The starting design is a 63-residue minibinder with two helices joined by a loop, lying against a largely hydrophobic surface of azurin, a bacterial copper protein. All structures and binding outcomes here are computed, and none has been measured.

The target is MMKIIKTVLITLIVSQANSVVAASCEQTIEGNDMLQFNLKEIVMSSTCSEVTINLKHTGQLAGNIMGHNWVLSKTEDFMAVALAGGSAGPSENYVPLNDSRVIASTVIIGGGEETSVTFSLASLGIGEDYTFFCSFPGHYAIMKGAFIITN

The starting binder is QSLYERLRFARRAYRFLQRAYREVDANRSDDSRAVGQSKSSLRQRLQFFRRRMARLQRQIRAQ

Predicted complex (target, then binder):
């Protein structure tokens, strides 16, 4: 009387996924119909290998009327880049093509739109002065702030 | 947004554009052409808002 018990040993491999905490090296900044960014500074840890900036336009005006972008340069270059951006025109998103002074840039957006840029911190340093700004012609006079890398 | 809120908003935007124009006009950049282009663009935006404010004022008066 009975039984060949075929014990099927099911080896349950529990894969412990290491939760890599993606360094939240991401900042949202808003531009509006009042010629304002909502931030005057952005602070990022030097432990971020890459940074993502999300730009939101909270206004209602079209991009050819009150367009905004987010452009990053060294502070010493900021005004020259902003002026060159104005001359580059709308087809270039008001950013000078192939200009090594531009660290990062977004496209121009209008009201209700969003865009982003991801860039490396590898060539940037603690103690260097960086300025972010909107390069739509003339907006840099008001729409600017400090980009700060800290320990 | 009410017509009054839209007018107040347009007036405030106009004042910030005036400030931006003054700051660009005071710029000591060697690139006088780029400065001129920025000023021209700001003047066009200022004109847009002057027309918008006038239109809103007329709409308010017609209520």
């Amino acid at each position: 009387m009975m039984k060949i018990i075929k014990t099927v040993l099911i080896t349950l491999i529990v894969s412990q996924a290491n939760s890599v905490v993606a360094a939240s090296c991401e900042q949202t900044i808003e531009g509006n119909d009042m010629l304002q960014f909502n931030l005057k500074e952005i602070v990022m840890s030097s432990t971020c290998s890459e940074v993502t900036i999300n730009l939101k336009h909270t206004g209602q005006l079209a991009g050819n009327i009150m367009g905004h972008n987010w452009v990053l340069s060294k502070t010493e270059d900021f005004m020259a880049v902003a002026l060159a951006g104005g001359s580059a025109g709308p087809s270039e998103n008001y950013v000078p093509l192939n200009d090594s002074r531009v660290i990062a840039s977004t496209v121009i957006i209008g009201g209700g739109e969003e865009t982003s840029v991801t860039f490396s911190l590898a060539s940037l340093g603690i103690g260097e002065d960086y300025t972010f700004f909107c390069s739509f012609p003339g907006h840099y006079a008001i729409m600017k702030g400090a980009f700060i890398i800290t320990n | 947004q009410s017509l009054y809120e839209r007018l107040r908003f347009a007036r405030r935007a106009y004042r910030f554009l005036q400030r931006a124009y003054r700051e660009v006009d005071a710029n000591r950049s060697d690139d006088s052409r780029a400065v001129g282009q920025s000023k021209s663009s700001l003047r066009q935006r200022l004109q847009f808002f002057r027309r918008r404010m006038a239109r809103l004022q007329r709409q308010i008066r017609a209520q």

Helix 1 runs past the target's M34, L35 and I142, the loop reaches its M79 and Y140, and helix 2 crosses from L83 over P137 to L61, I65 and M66. Changes are always to the binder, and the residues they touch belong to the target.

The first step combines F16→L and F49→V. F16 in helix 1 rests on M34, L35, Q36 and I142, while F49 in helix 2 covers L61 and M66. Built into the starting design, the pair is predicted to loosen binding. No reliable pose emerges. Both side chains shrink, so lost hydrophobic coverage is a plausible cause, though either change could be responsible.

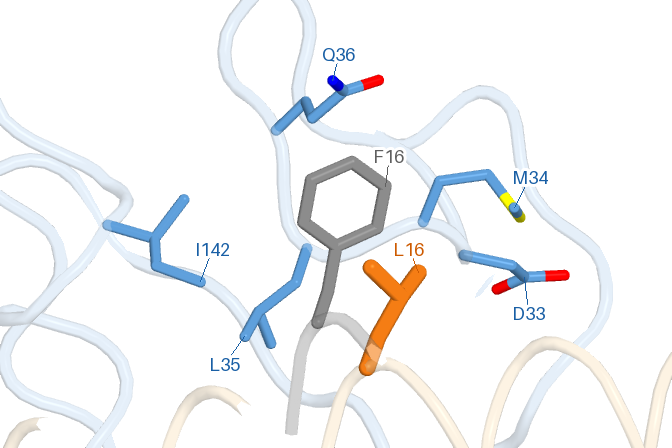
F16→L near the target's M34, L35, Q36 and I142, with the old side chain gray, the new one orange and target residues blue. Here and below, any dashes link polar atoms that lie close in one sampled model; the description keeps to bonds found in a majority of the models.

Next come R6→Q, in helix 1 with no consistent target contact, and R45→Q, in helix 2 against I65. With these in place, the modelled engagement is far better than before, and this becomes the running best. Q45 packs against F136 and hydrogen-bonds to H139 and the backbone of P137, while Q6 stays clear of the target. A neutral amide probably suits this mostly nonpolar spot better than a long, charged arginine, although the two changes are not separated.

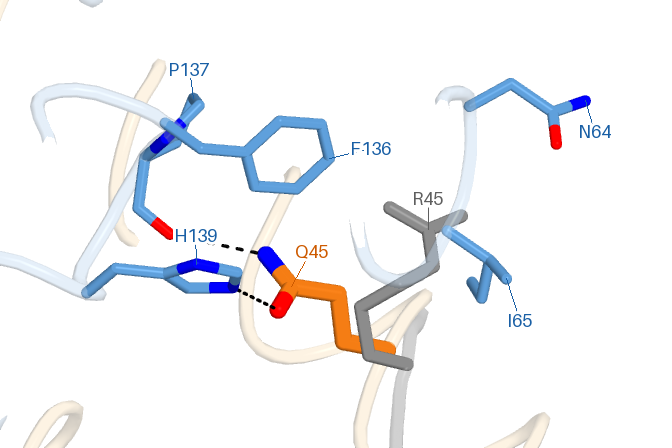
R45→Q beside the target's I65, F136, P137 and H139.

A20→V alters a helix 1 residue that just grazes G138 and A141, and L42→Q a helix 2 residue lying on G138. Together they are a large predicted loss for binding. The model finds no convincing placement. Valine may crowd a close approach, or glutamine may be too polar for the surface leucine covered.

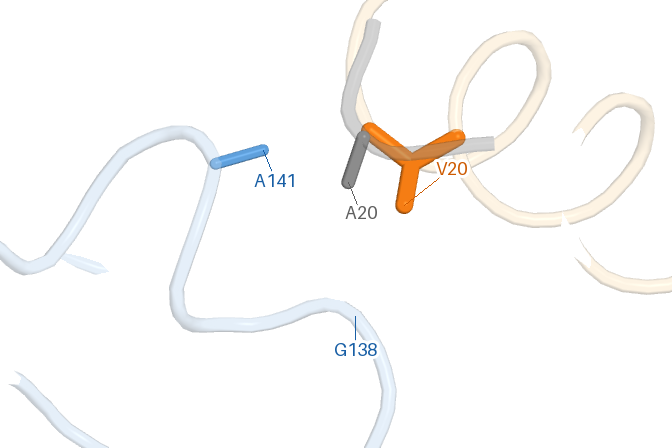
A20→V next to the target's G138 and A141.

A34, early in helix 2, sits against L83. Following A34→W, the target is expected to be bound far worse than by the running best. There is no dependable pose, which suggests that the indole ring is too big for the space.

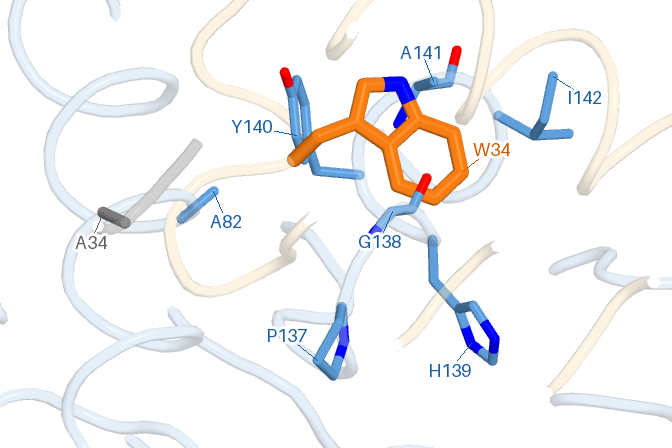
A34→W superimposed on the earlier pose, with the target's A82 and P137 through I142.

In the loop, N27 hydrogen-bonds to Y140. The N27→L variant is a keeper, predicted to bind better. L27 packs against M79, while the binder's S38 picks up a hydrogen bond to Y140 and its Q37 gains one to the S87 backbone. Helix 1 gives up some contact with A141 and I142. Leucine likely makes a better partner for methionine, with serine taking over the polar role.

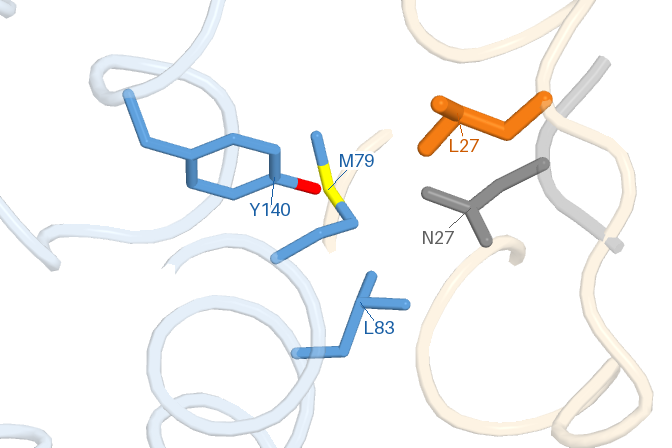
N27→L among the target's M79, L83 and Y140.

The following step pairs A20→Y with Q45→N. A20 now brushes L35, G138, A141 and I142, and Q45 bonds to H139. Engineered into the running best, these changes sharply weaken predicted binding. The binder adopts a different pose, with Y20 on L83, P137, G138 and Y140, and N45 bonded to H139 and the I65 backbone. Extra bulk at one position or shorter reach at the other could force the move.

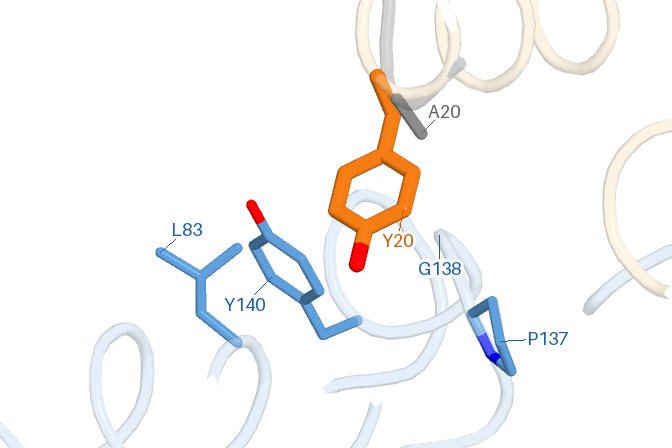
A20→Y with the target's L83, P137, G138 and Y140.

A34→V and S41→K both fall in helix 2, where A34 touches L83 and S41 lies on P137, hydrogen-bonding to its backbone. With both in place, the target is predicted to be engaged worse than by the running best. V34 still meets L83, and K41 lies across F136 and P137 without the hydrogen bond. Trading that bond for a charge on a nonpolar surface may be the cost, though valine could contribute.

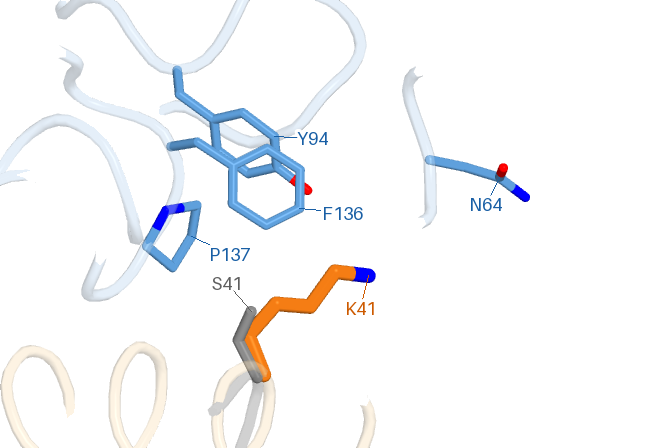
S41→K near the target's F136 and P137.

Q45→H replaces the partner of H139, and F49→M replaces the ring over L61 and M66. The combination is computed to be about binding-neutral, so the running best stays. H45 keeps a bond to H139, adds one to the I65 backbone and packs on F136 and H139, whereas M49 only skims L61. Either both changes are tolerated or a gain at one offsets a loss at the other.

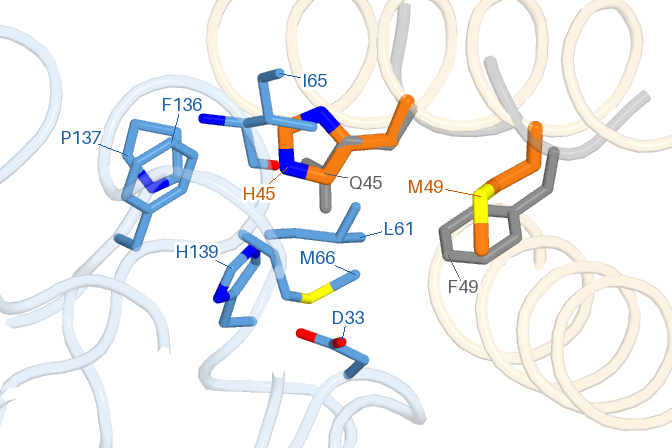
Q45→H and F49→M with the target's L61, I65, M66, F136 and H139.

Now Q45→N is made alone, shortening the side chain that bonds to H139 by one methylene. Following this change, modelled binding is far worse than for the running best. N45 still bonds to H139 and also to the I65 backbone, but the binder sits differently. Asparagine probably lacks the reach of glutamine or histidine and makes those bonds at the expense of the overall fit. This change could by itself account for the loss when it was paired with A20→Y.

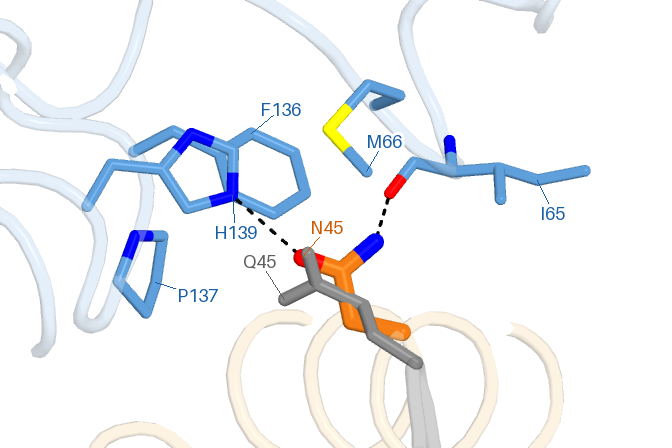
Q45→N beside the target's I65, F136, P137 and H139.

V35→L enlarges a helix 2 residue that hardly reaches L83, and S41→A removes the hydroxyl bonded to the P137 backbone. This variant is dropped, as it is predicted to bind worse. L35 on the binder does pack against L83, and A41 stays on P137 without the bond. Both replacements for S41 lose that bond and accompany a setback, which points to the hydroxyl, though neither is made alone.

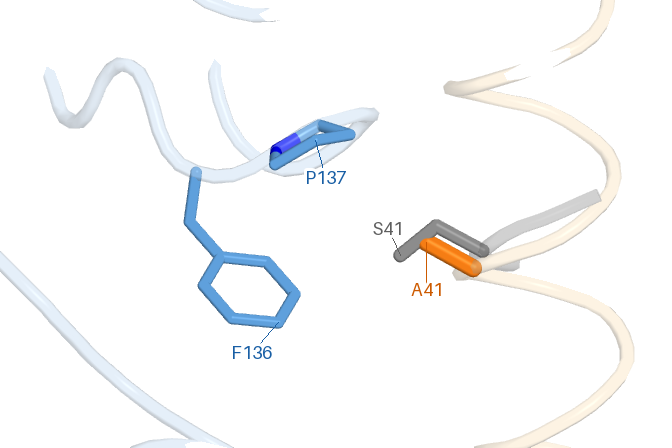
S41→A next to the target's F136 and P137.

A20→K goes where alanine lightly touches L35, G138, A141 and I142. It comes with S38→A, at a helix 2 serine bonded to Y140 and the G138 backbone. Introduced together, they greatly loosen predicted binding. No trustworthy pose remains. Forcing a long, charged residue into close quarters and deleting a hydrogen-bonding group are both reasonable suspects.

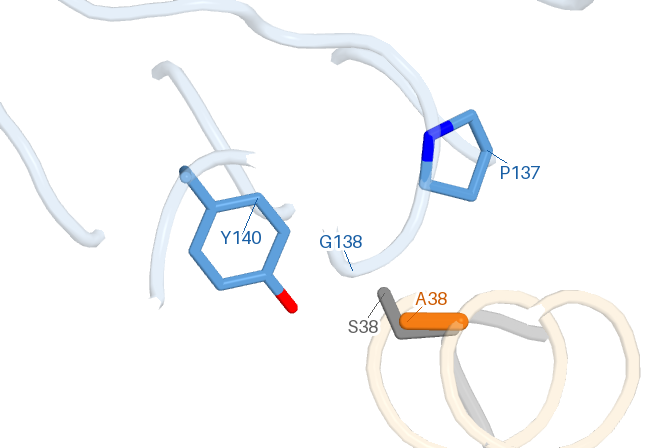
S38→A superimposed on the earlier pose, with the target's P137, G138 and Y140.

F9→W enlarges the helix 1 ring resting on M34, and A20→Y again replaces the alanine near G138 and A141. With this pair in place, the target is expected to be engaged less well than by the running best. The pose changes: W9 bonds to the M34 backbone and packs on M34, Q36 and I142, while Y20 meets P137, G138 and Y140. The added contacts apparently do not make up for displacing the binder.

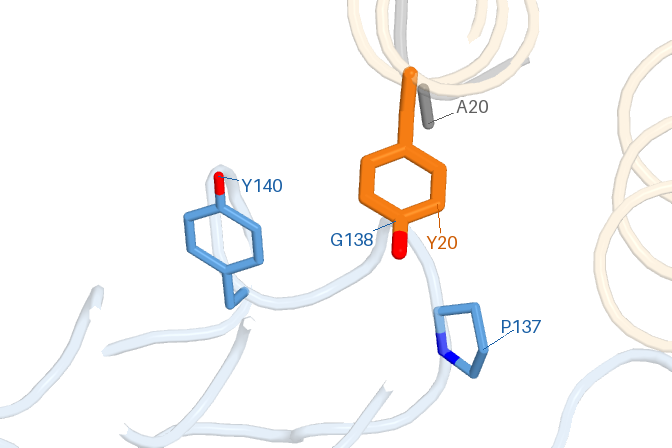
A20→Y with the target's P137, G138 and Y140.

Another step joins A20→P, at that same lightly touching alanine, to F48→D, at a helix 2 ring covering L61 and I65. The pair is a heavy computed loss for binding. The binder has no credible placement. Proline tends to disrupt a helix, and aspartate would put a charge against two aliphatic side chains, so either might be enough.

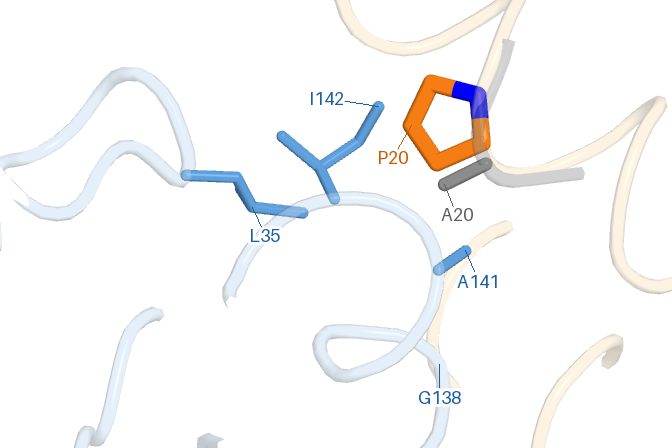
A20→P near the target's L35, G138, A141 and I142.

F9→E replaces the ring on M34, and V35→I adds a carbon to the valine at the edge of L83. Following these changes, the target is predicted to be bound better, and both carry forward. E9 still lies against M34, I35 still only grazes L83, and the binder's Q45 gains contact with I65. The contacts do little to explain the improvement or to say which change provides it.

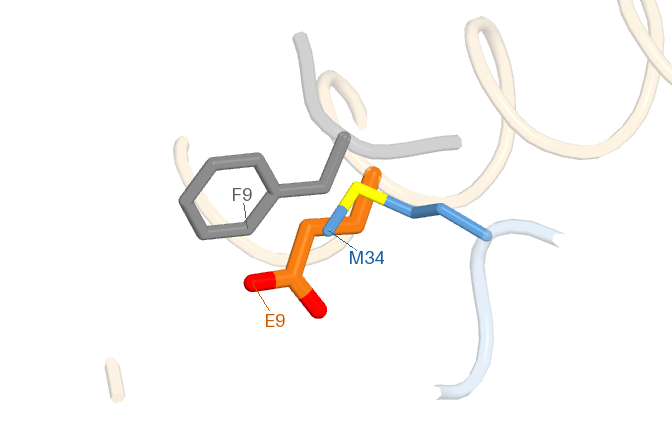
F9→E beside the target's M34.

In helix 1, R15→D changes a residue with no persistent target contact, and R19→Q one that leans on I142. This variant gives no real gain or loss in the prediction and is not adopted. D15 stays off the target and Q19 keeps the I142 contact, so neither positive charge seems essential.

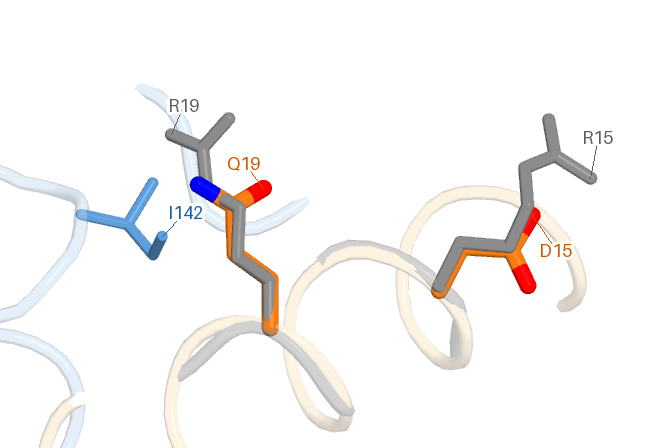
R15→D and R19→Q with the target's I142.

F16→M replaces the ring on L35 and Q36, while Q37→I replaces a helix 2 amide bonded to both the side chain and backbone of S87. In the running best, these changes loosen modelled binding. The binder shifts, placing M16 on G138 and I142 and I37 on P90. Isoleucine cannot make the S87 bonds and methionine lacks the flat ring, so two anchors may be lost at once.

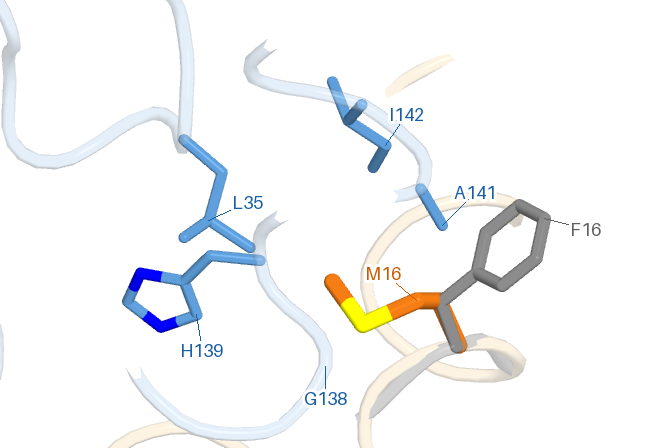
F16→M among the target's L35, G138, A141 and I142.

R19→Q then appears alone, at the arginine touching I142. With it in place, the target is predicted to be engaged about as well as by the running best, which is retained. Q19 also packs against I142, suggesting that the contact needs only the aliphatic stem the two residues share.

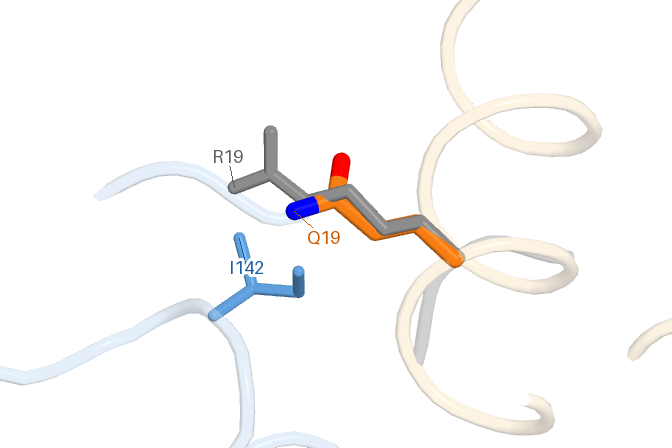
R19→Q next to the target's I142.

E9→A trims the residue on M34, and L27→Q makes the loop residue on M79 polar. Together they are a predicted loss for binding. A9 still touches M34. Q27 packs on M79 and Y140 and hydrogen-bonds to Y140, while the binder's S38 loses its own bond to that tyrosine. This resembles the earlier arrangement with asparagine, so an amide here may compete with S38, although E9→A could share the blame.

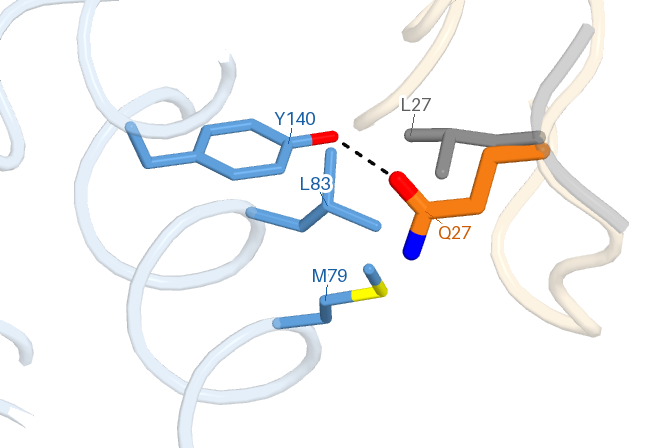
L27→Q among the target's M79, L83 and Y140.

E23→A shortens a helix 1 residue skirting A141, I142 and K144, and A34→V enlarges the one on L83. Following both, binding is expected to be about the same, and the running best stands. A23 just brushes A141, and V34 keeps the L83 contact. Valine seems to fit where tryptophan does not, which makes S41→K the likelier culprit in the earlier pairing.

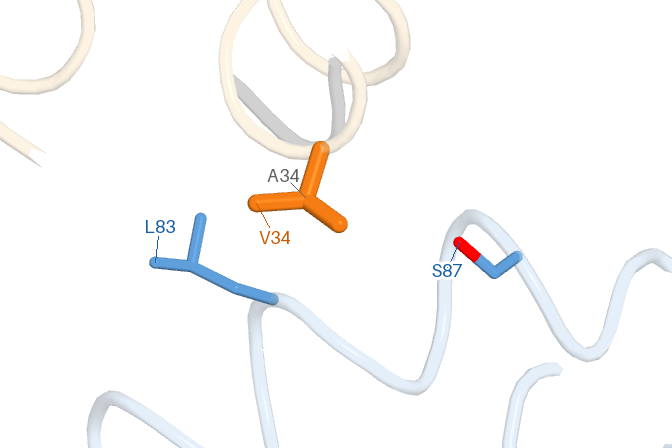
A34→V near the target's L83 and S87.

The best design overall carries R6→Q, F9→E, N27→L, V35→I and R45→Q. It has a confidently modelled interface and is predicted to bind far better than the start.

Its sequence is QSLYEQLREARRAYRFLQRAYREVDALRSDDSRAIGQSKSSLRQQLQFFRRRMARLQRQIRAQ

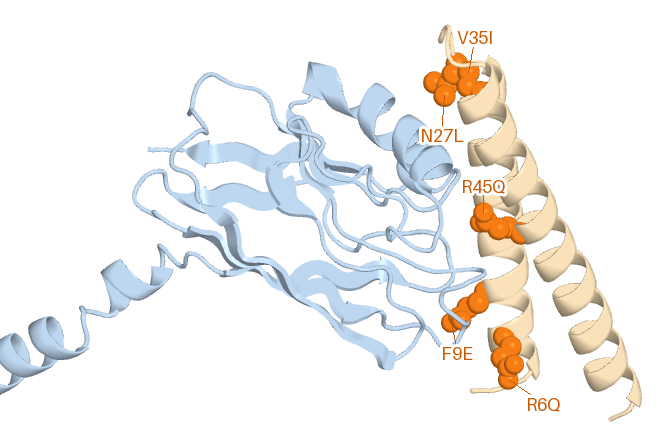
The final complex, with the target pale blue, the binder pale orange and the side chains that differ from the start as orange spheres.

For this target, the predictions favor neutral hydrogen-bonding groups along helix 2, flanked by hydrophobic packing. Binder position 45 does well with glutamine reaching H139 and the P137 backbone, and histidine appears workable. Serines at 38 and 41 suit Y140 and P137, and glutamine at 37 suits S87. Around them, the models favor leucine at 27 against M79, L42 over G138, F16 on L35 and Q36, and F48 and F49 over L61, I65 and M66. Much of this rests on paired changes, so individual preferences are tentative.

Position 20 is best left as alanine and position 34 as alanine or valine, while 15, 19 and 23 look permissive and 9 does not need a ring. The predictions argue against asparagine at 45, tryptophan at 34, amides at 27, proline within helix 1, and charge placed on the hydrophobic patch around L61 and I65. They also argue against new contacts that come at the price of moving the binder, since every variant that settles into a different pose is predicted to bind worse.